# Fitting a helical minibinder to a bacterial sulfotransferase

How does a small protein grip a surface where charged and greasy side chains lie next to each other? Burying a hydrophobic group pays, but burying a charge without a partner costs. That is the problem posed by our site, a patch of strands, loops and helix on a sulfotransferase family 2 domain-containing protein from Micrococcales.

Here is the target: MPVFRKNGKNILFIHVPKCGGTSIENAFRDSGYVTEYLDRKLGQKSMNHLRTCSPQHMHAAQLEEIFRLDRFDLVFMVVRDPVARFRSEYVYKHRKEKTVSRRGDVVSAWARKQFRAYESNPYVLDNHLRPQHEFWMPAARVYRLEDGIDEMLSDLNRRFEIGVTAGGRALNSKKEAGFSSSEVEMPDELTEFVCDFYRDDFTRFGYTPRQAPVQATVPFADGNVGGPSTLKRLKRKARSVASKIKR

And here is our 66-residue starting binder: MSRRERERERLKRFVRRVLDEDGLPYDEEDVDYITDFTEYFFGIKNPELLAYLFIMLYVNFRKRRQ

Nothing here is measured: the structures are predictions, and every verdict on binding is inferred from them.

The binder approaches with its second helix, its third helix and the loop between them. Each round mutates the current lead, our best design so far, and is judged against it.

## Round 1: L57R

L57R is predicted to diminish binding. Leu57, on the binder's third helix, rests against the target's Tyr37, Asp39 and Pro55. Arginine might seem a good partner for that aspartate, but the complex can no longer be modelled with confidence. A long, charged side chain probably suits the neighboring rings poorly.

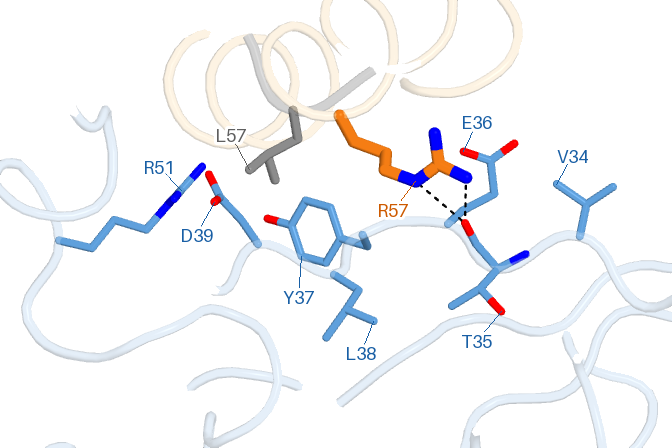
L57R near target Glu36, Tyr37 and Asp39, with the old side chain gray, the new one orange and target residues blue. The close-ups each come from a single predicted structure, whose polar contacts are dashed; the discussion ignores those that don't recur across predictions.

## Round 2: F42R

F42R also gives a poorer predicted binder. Phe42, in the binder's loop, nestles among the target's Tyr37, Ile66 and Phe67, while its backbone hydrogen-bonds to target Arg68. With arginine there is no reliable placement, plausibly because we have pushed a charge into a hydrophobic cluster.

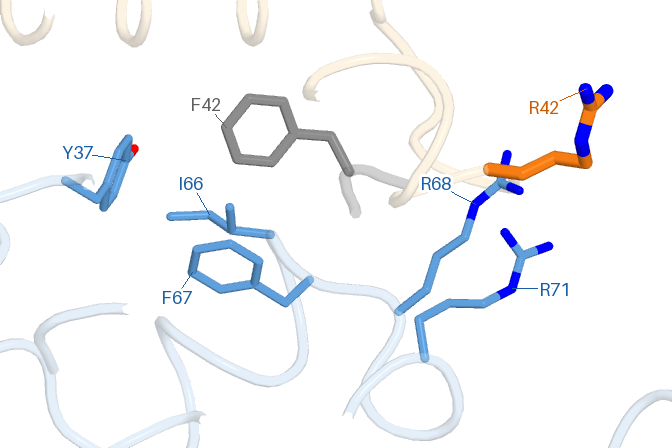
F42R laid onto the earlier pose, with target Tyr37, Ile66 and Phe67.

## Round 3: Y33F

With Y33F, predicted binding diminishes. Tyr33, on the binder's second helix, hydrogen-bonds to the target's Arg5 and Glu36. Phenylalanine keeps the ring and drops only the hydroxyl, yet the binding mode becomes uncertain. That suggests the hydroxyl matters.

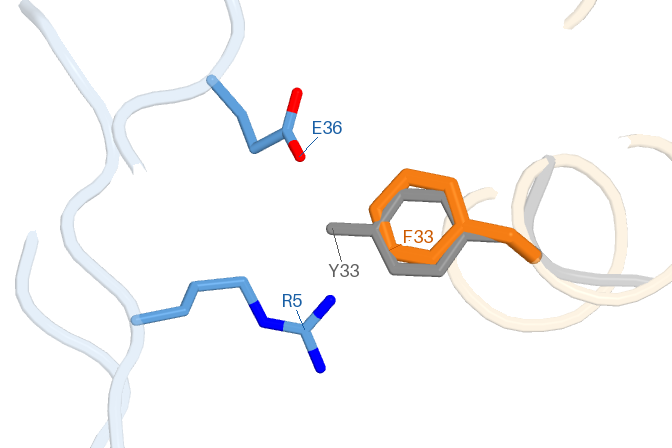
Y33F laid onto the earlier pose, beside target Arg5 and Glu36.

## Round 4: Y40H

The Y40H variant is a poorer predicted binder. Tyr40, on the binder's second helix, lies against target Arg71 and hydrogen-bonds to it through its own backbone. Histidine leaves no dependable pose. Its smaller ring may offer arginine too little surface.

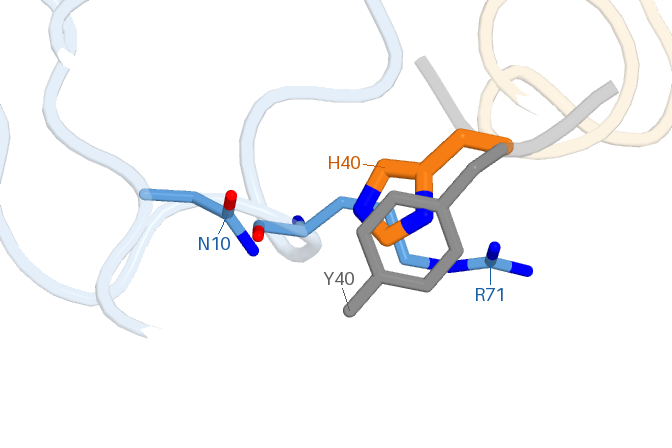
Y40H laid onto the earlier pose, near target Asn10 and Arg71.

## Round 5: F41N

Next is F41N, which is predicted to diminish binding. The binder's Phe41 sits among target Arg5, Asn10, Phe67 and Phe72, with a backbone-to-backbone hydrogen bond to Arg68. The asparagine variant finds no convincing placement; presumably a small polar amide cannot fill this partly aromatic pocket.

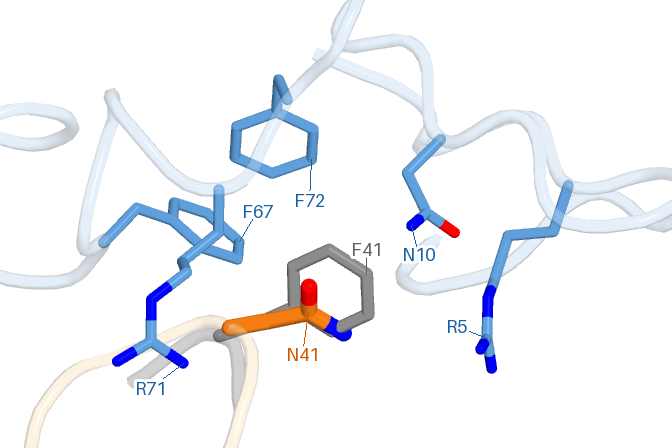
F41N laid onto the earlier pose, among target Arg5, Asn10, Phe67 and Phe72.

## Round 6: L50F and L57M

Together, L50F and L57M make a poorer predicted binder. On the binder's third helix, Leu50 touches target Ile66, and Leu57 meets Tyr37, Asp39 and Pro55. Both replacements are hydrophobic, yet the pose becomes unreliable. Shape may be at fault, but we cannot say at which position.

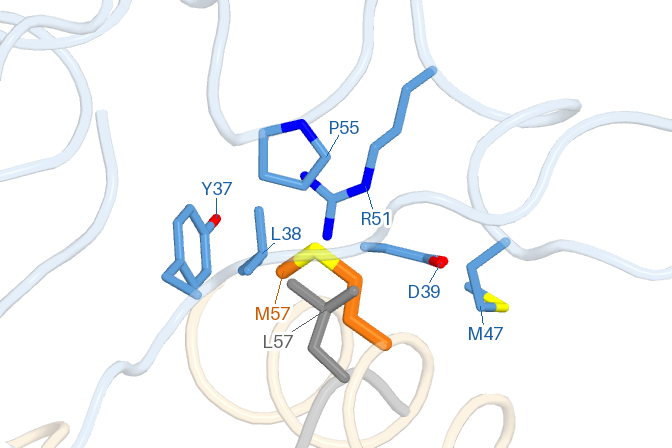
L57M laid onto the earlier pose, near target Tyr37, Asp39 and Pro55.

## Round 7: Y33E

Y33E is predicted to diminish binding. Glutamate could in principle pair with target Arg5, but it also brings negative charge toward target Glu36, and no trustworthy pose emerges. Recalling round 3, we can infer that a neutral hydroxyl on a ring serves this oppositely charged pair best.

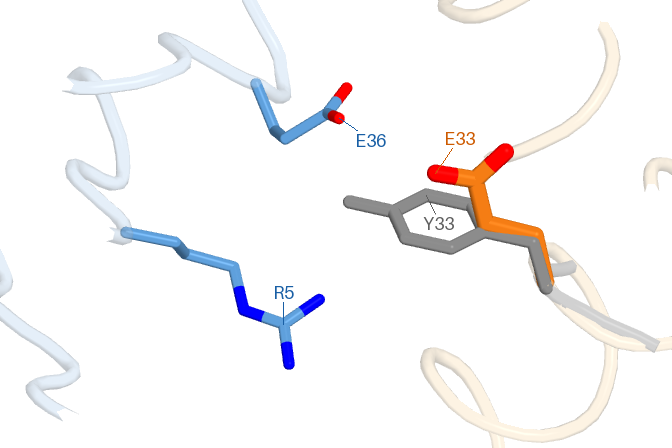
Y33E laid onto the earlier pose, beside target Arg5 and Glu36.

## Round 8: Y40K and I44V

Combining Y40K with I44V yields a poorer predicted binder. Lysine replaces the ring beside target Arg71 with a like charge, while valine trims a binder loop residue that only grazes target Arg68. The docking is again uncertain. Repulsion is a reasonable suspect, though the mutations are not tested separately.

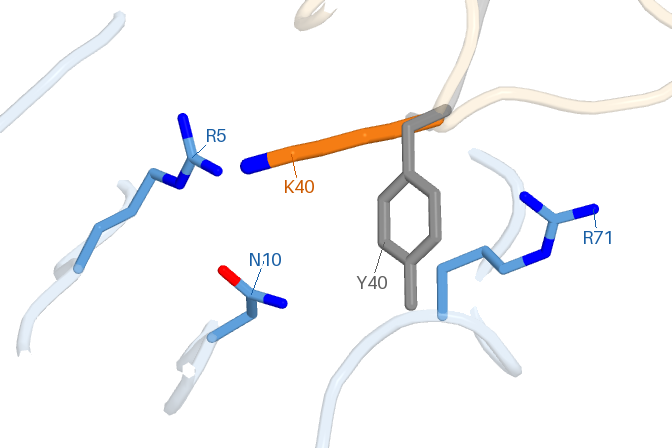
Y40K laid onto the earlier pose, near target Arg5, Asn10 and Arg71.

## Round 9: M56L and L57Y

M56L with L57Y is predicted to boost binding. The pose shifts, with binder Leu56 keeping methionine's contact with target Met47. Binder Tyr57 gives up Pro55, lies along Glu36, Tyr37 and Asp39, and hydrogen-bonds to the target backbone at Tyr37 and Leu38. Binder Asn60 now reaches Met47 too. Neither mutation can claim the credit alone, and both enter the current lead.

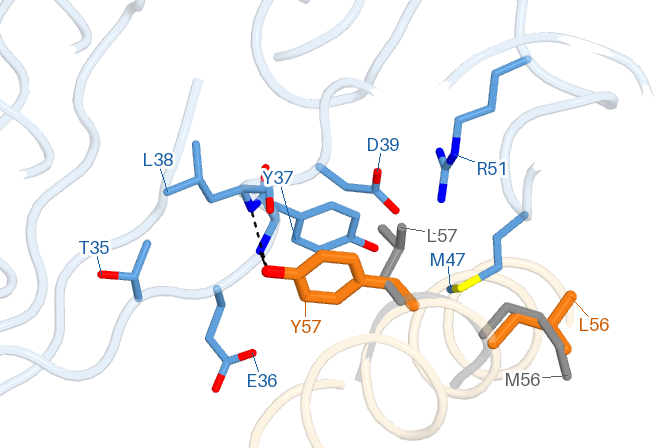
M56L and L57Y with target Glu36, Tyr37, Leu38, Asp39 and Met47.

## Round 10: E48S

E48S produces a better predicted binder. Neither glutamate nor serine at this third-helix position holds a steady contact with the target, so the effect appears indirect. As the pose shifts, binder Tyr52 settles against target Met47 and Arg51 and hydrogen-bonds to Asn48. Meanwhile binder Leu50 leaves Ile66, and binder Phe54 leaves Glu36 and Tyr37. We carry Ser48 forward.

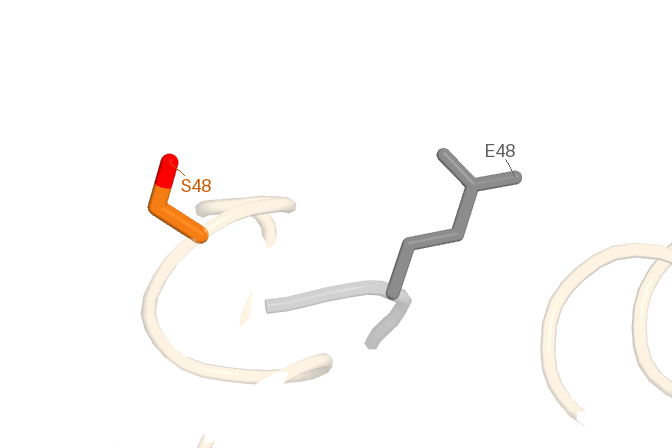
E48S with the old binder laid onto the new pose, and no target residue close enough to draw.

## Round 11: I44T

Predicted binding diminishes with I44T. In the current lead, the binder's Ile44 rests on target Glu65 and Ile66; threonine merely brushes Arg68. The binder moves, regaining Leu50's contact with Ile66 and bonding Tyr57 to the target backbone. But its Tyr52 loses Asn48 and Arg51, and its Leu53 loses Tyr37, apparently an unfavorable trade in this background.

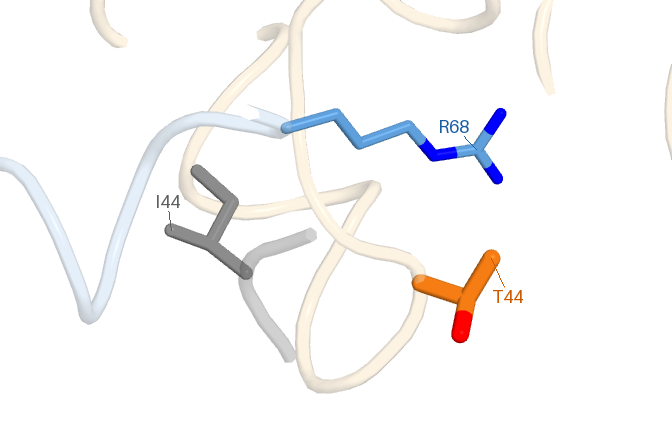
I44T near target Arg68, with the old binder laid onto the new pose.

## Round 12: Y40A

Y40A makes a far poorer predicted binder, with no credible pose. Alanine could still offer its backbone to target Arg71, but it has no ring to lay against it. Like the histidine and lysine variants, it points to a need for a broad aromatic face.

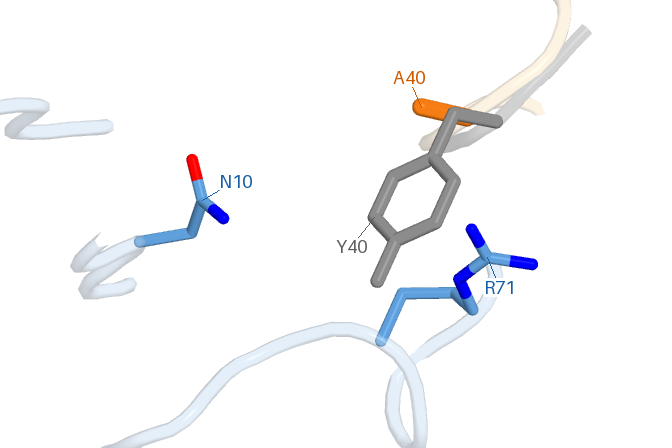
Y40A near target Asn10 and Arg71.

## Round 13: F41L and L53E

The pair F41L and L53E is predicted to diminish binding sharply. Binder Leu41 retains target Asn10, Phe72 and the backbone bond to Arg68, but loses Phe67 and Arg71. On the binder's third helix, Glu53 trades leucine's contacts with Tyr37 and Ile66 for a salt bridge to target Arg51. The pose shifts, and binder Tyr52 lets go of Met47 and Asn48. The new salt bridge does not seem to repay the combined losses.

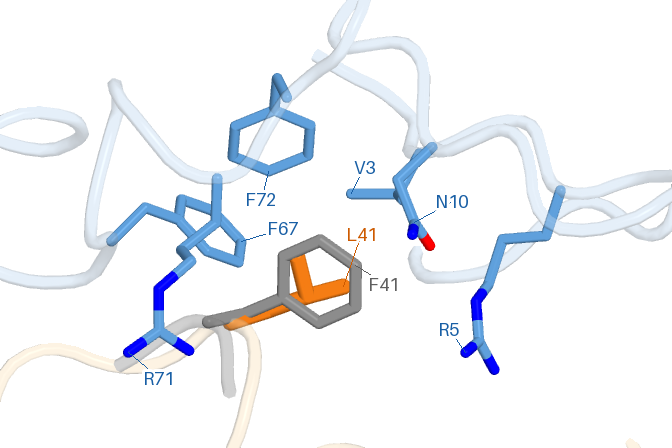
F41L among target Asn10, Phe67, Arg71 and Phe72.

## Round 14: E39D

E39D, too, is a far poorer predicted binder. Glu39, on the binder's second helix, only skims target Arg68 and Arg71, and aspartate skims just Arg68. Those faint contacts hardly explain the drop. The pose does shift, however: binder Leu50 and Phe54 return to their earlier partners, while binder Ile44 loses Ile66 and Tyr52 loses Met47 and Asn48.

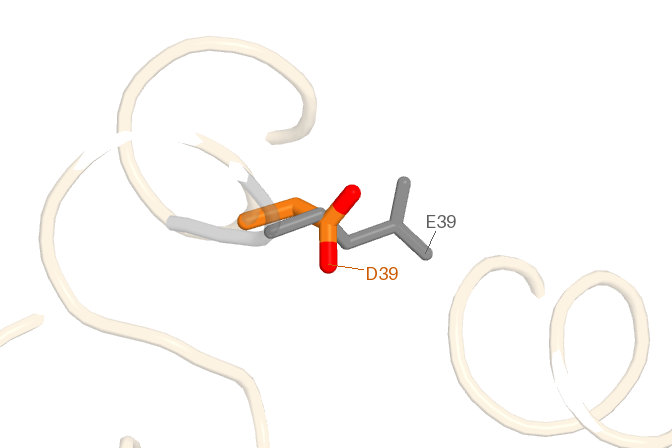
E39D, with no target residue close enough to draw.

## Round 15: F41I and N46Q

F41I plus N46Q is predicted to diminish binding greatly, and the complex cannot be placed reliably. Asn46, in the binder's loop, hardly reaches target Glu65, whereas Phe41 fills the pocket by target Phe67 and Phe72. Losing that flat ring is the likelier cause, in keeping with rounds 5 and 13, though glutamine may contribute.

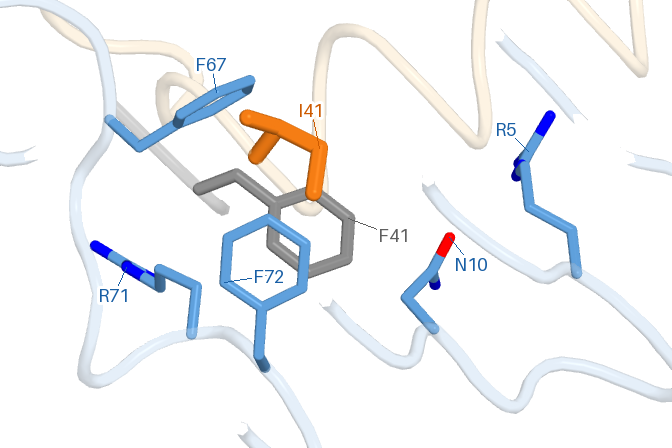
F41I among target Asn10, Phe67, Arg71 and Phe72.

## Round 16: Y57L

Restoring leucine with Y57L gives a far better predicted binder. In the current lead, binder Tyr57 hydrogen-bonds to target Arg5 and Glu36 and touches Tyr37; leucine simply rests on Glu36. Binder Asn60 gains a hydrogen bond to Glu36, while binder Val59 leaves Met47. Perhaps, in this pose, the smaller side chain gives Asn60 room. So round 9's gain need not have come from tyrosine. Leu57 stays.

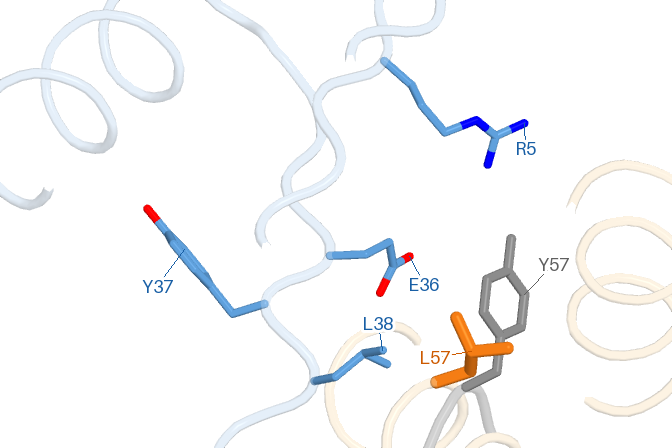
Y57L beside target Arg5, Glu36, Tyr37 and Leu38.

## Round 17: I44T

We meet I44T again, and this time it is predicted to boost binding. Threonine keeps isoleucine's contacts with target Glu65 and Ile66 and adds a backbone-to-backbone hydrogen bond with Ile66. Binder Leu49 also reaches Glu65. The background differs from round 11 only at binder position 57, so a mutation's value can depend on a residue well along the chain. Thr44 joins the current lead.

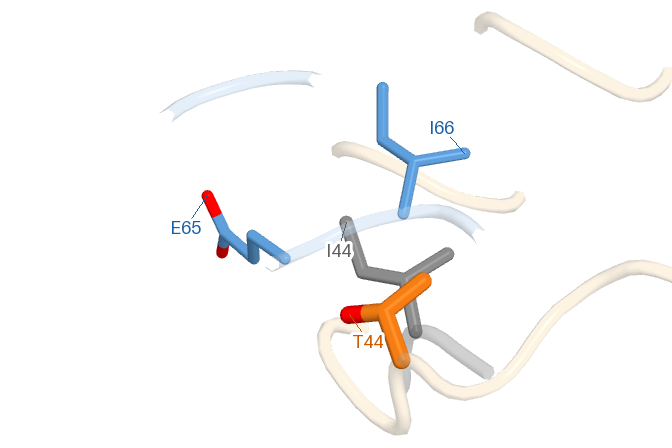
I44T against target Glu65 and Ile66.

## Round 18: L49F and Y52F

L49F together with Y52F is a poorer predicted binder. On the binder's third helix, Phe49 keeps target Glu65 but loses Ile66. Phe52 holds Met47 and picks up Pro55, but loses Arg51 and, lacking a hydroxyl, the hydrogen bond to Asn48. Either loss could be responsible, and we keep neither mutation.

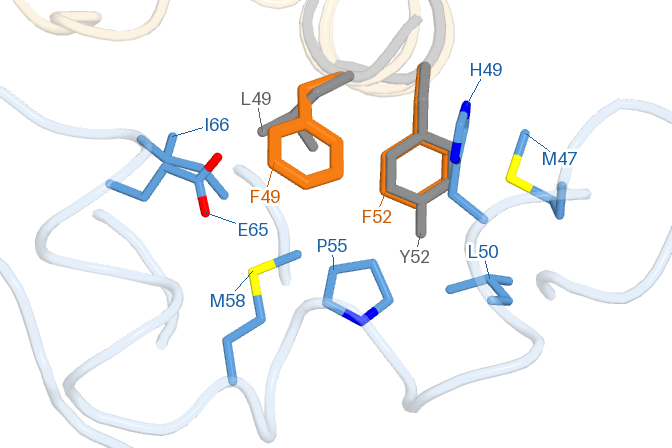
L49F and Y52F with target Met47, Pro55, Glu65 and Ile66.

## What this target wants

The best design comes from round 17. It carries I44T, E48S and M56L, and is a far better predicted binder than the start, with a confidently modelled interface.

Its sequence is: MSRRERERERLKRFVRRVLDEDGLPYDEEDVDYITDFTEYFFGTKNPSLLAYLFILLYVNFRKRRQ

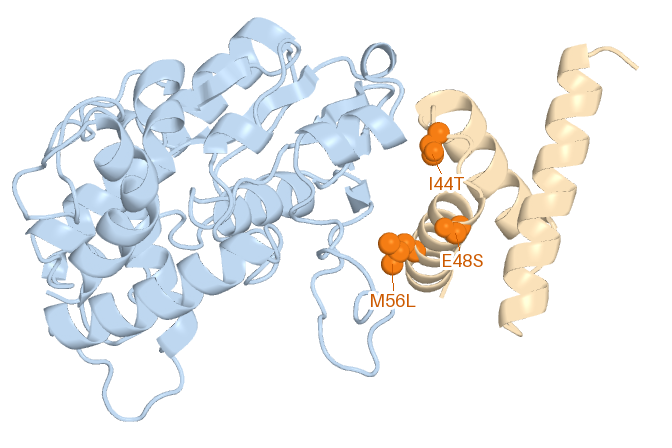
The final complex, with the target pale blue, the binder pale orange and side chains that differ from the start as orange spheres.

The predictions favor an aromatic core on the binder. Tyr33 offers a hydroxyl to target Arg5 and Glu36, and Tyr40 lays its ring against Arg71. Phe41 fills the pocket by target Phe67 and Phe72, and Phe42 joins Tyr37, Ile66 and Phe67. The binder's backbone from Tyr40 to Thr44 supplies hydrogen bonds to target Arg71, Arg68 and Ile66.

On the binder's third helix, they favor leucines at 49, 53, 56 and 57, covering the target's surface around Ile66, Tyr37 and Met47. Binder Tyr52 bonds to target Asn48, and binder Asn60 and Arg64 engage Glu36. Ser48 and Glu39 are preferred despite little direct contact, while Thr44 helps with leucine at 57 but not with tyrosine.

What the predictions disfavor is shrinking the core aromatics, removing Tyr33's hydroxyl, or putting charges where hydrophobic side chains meet the target, even when an opposite charge beckons nearby.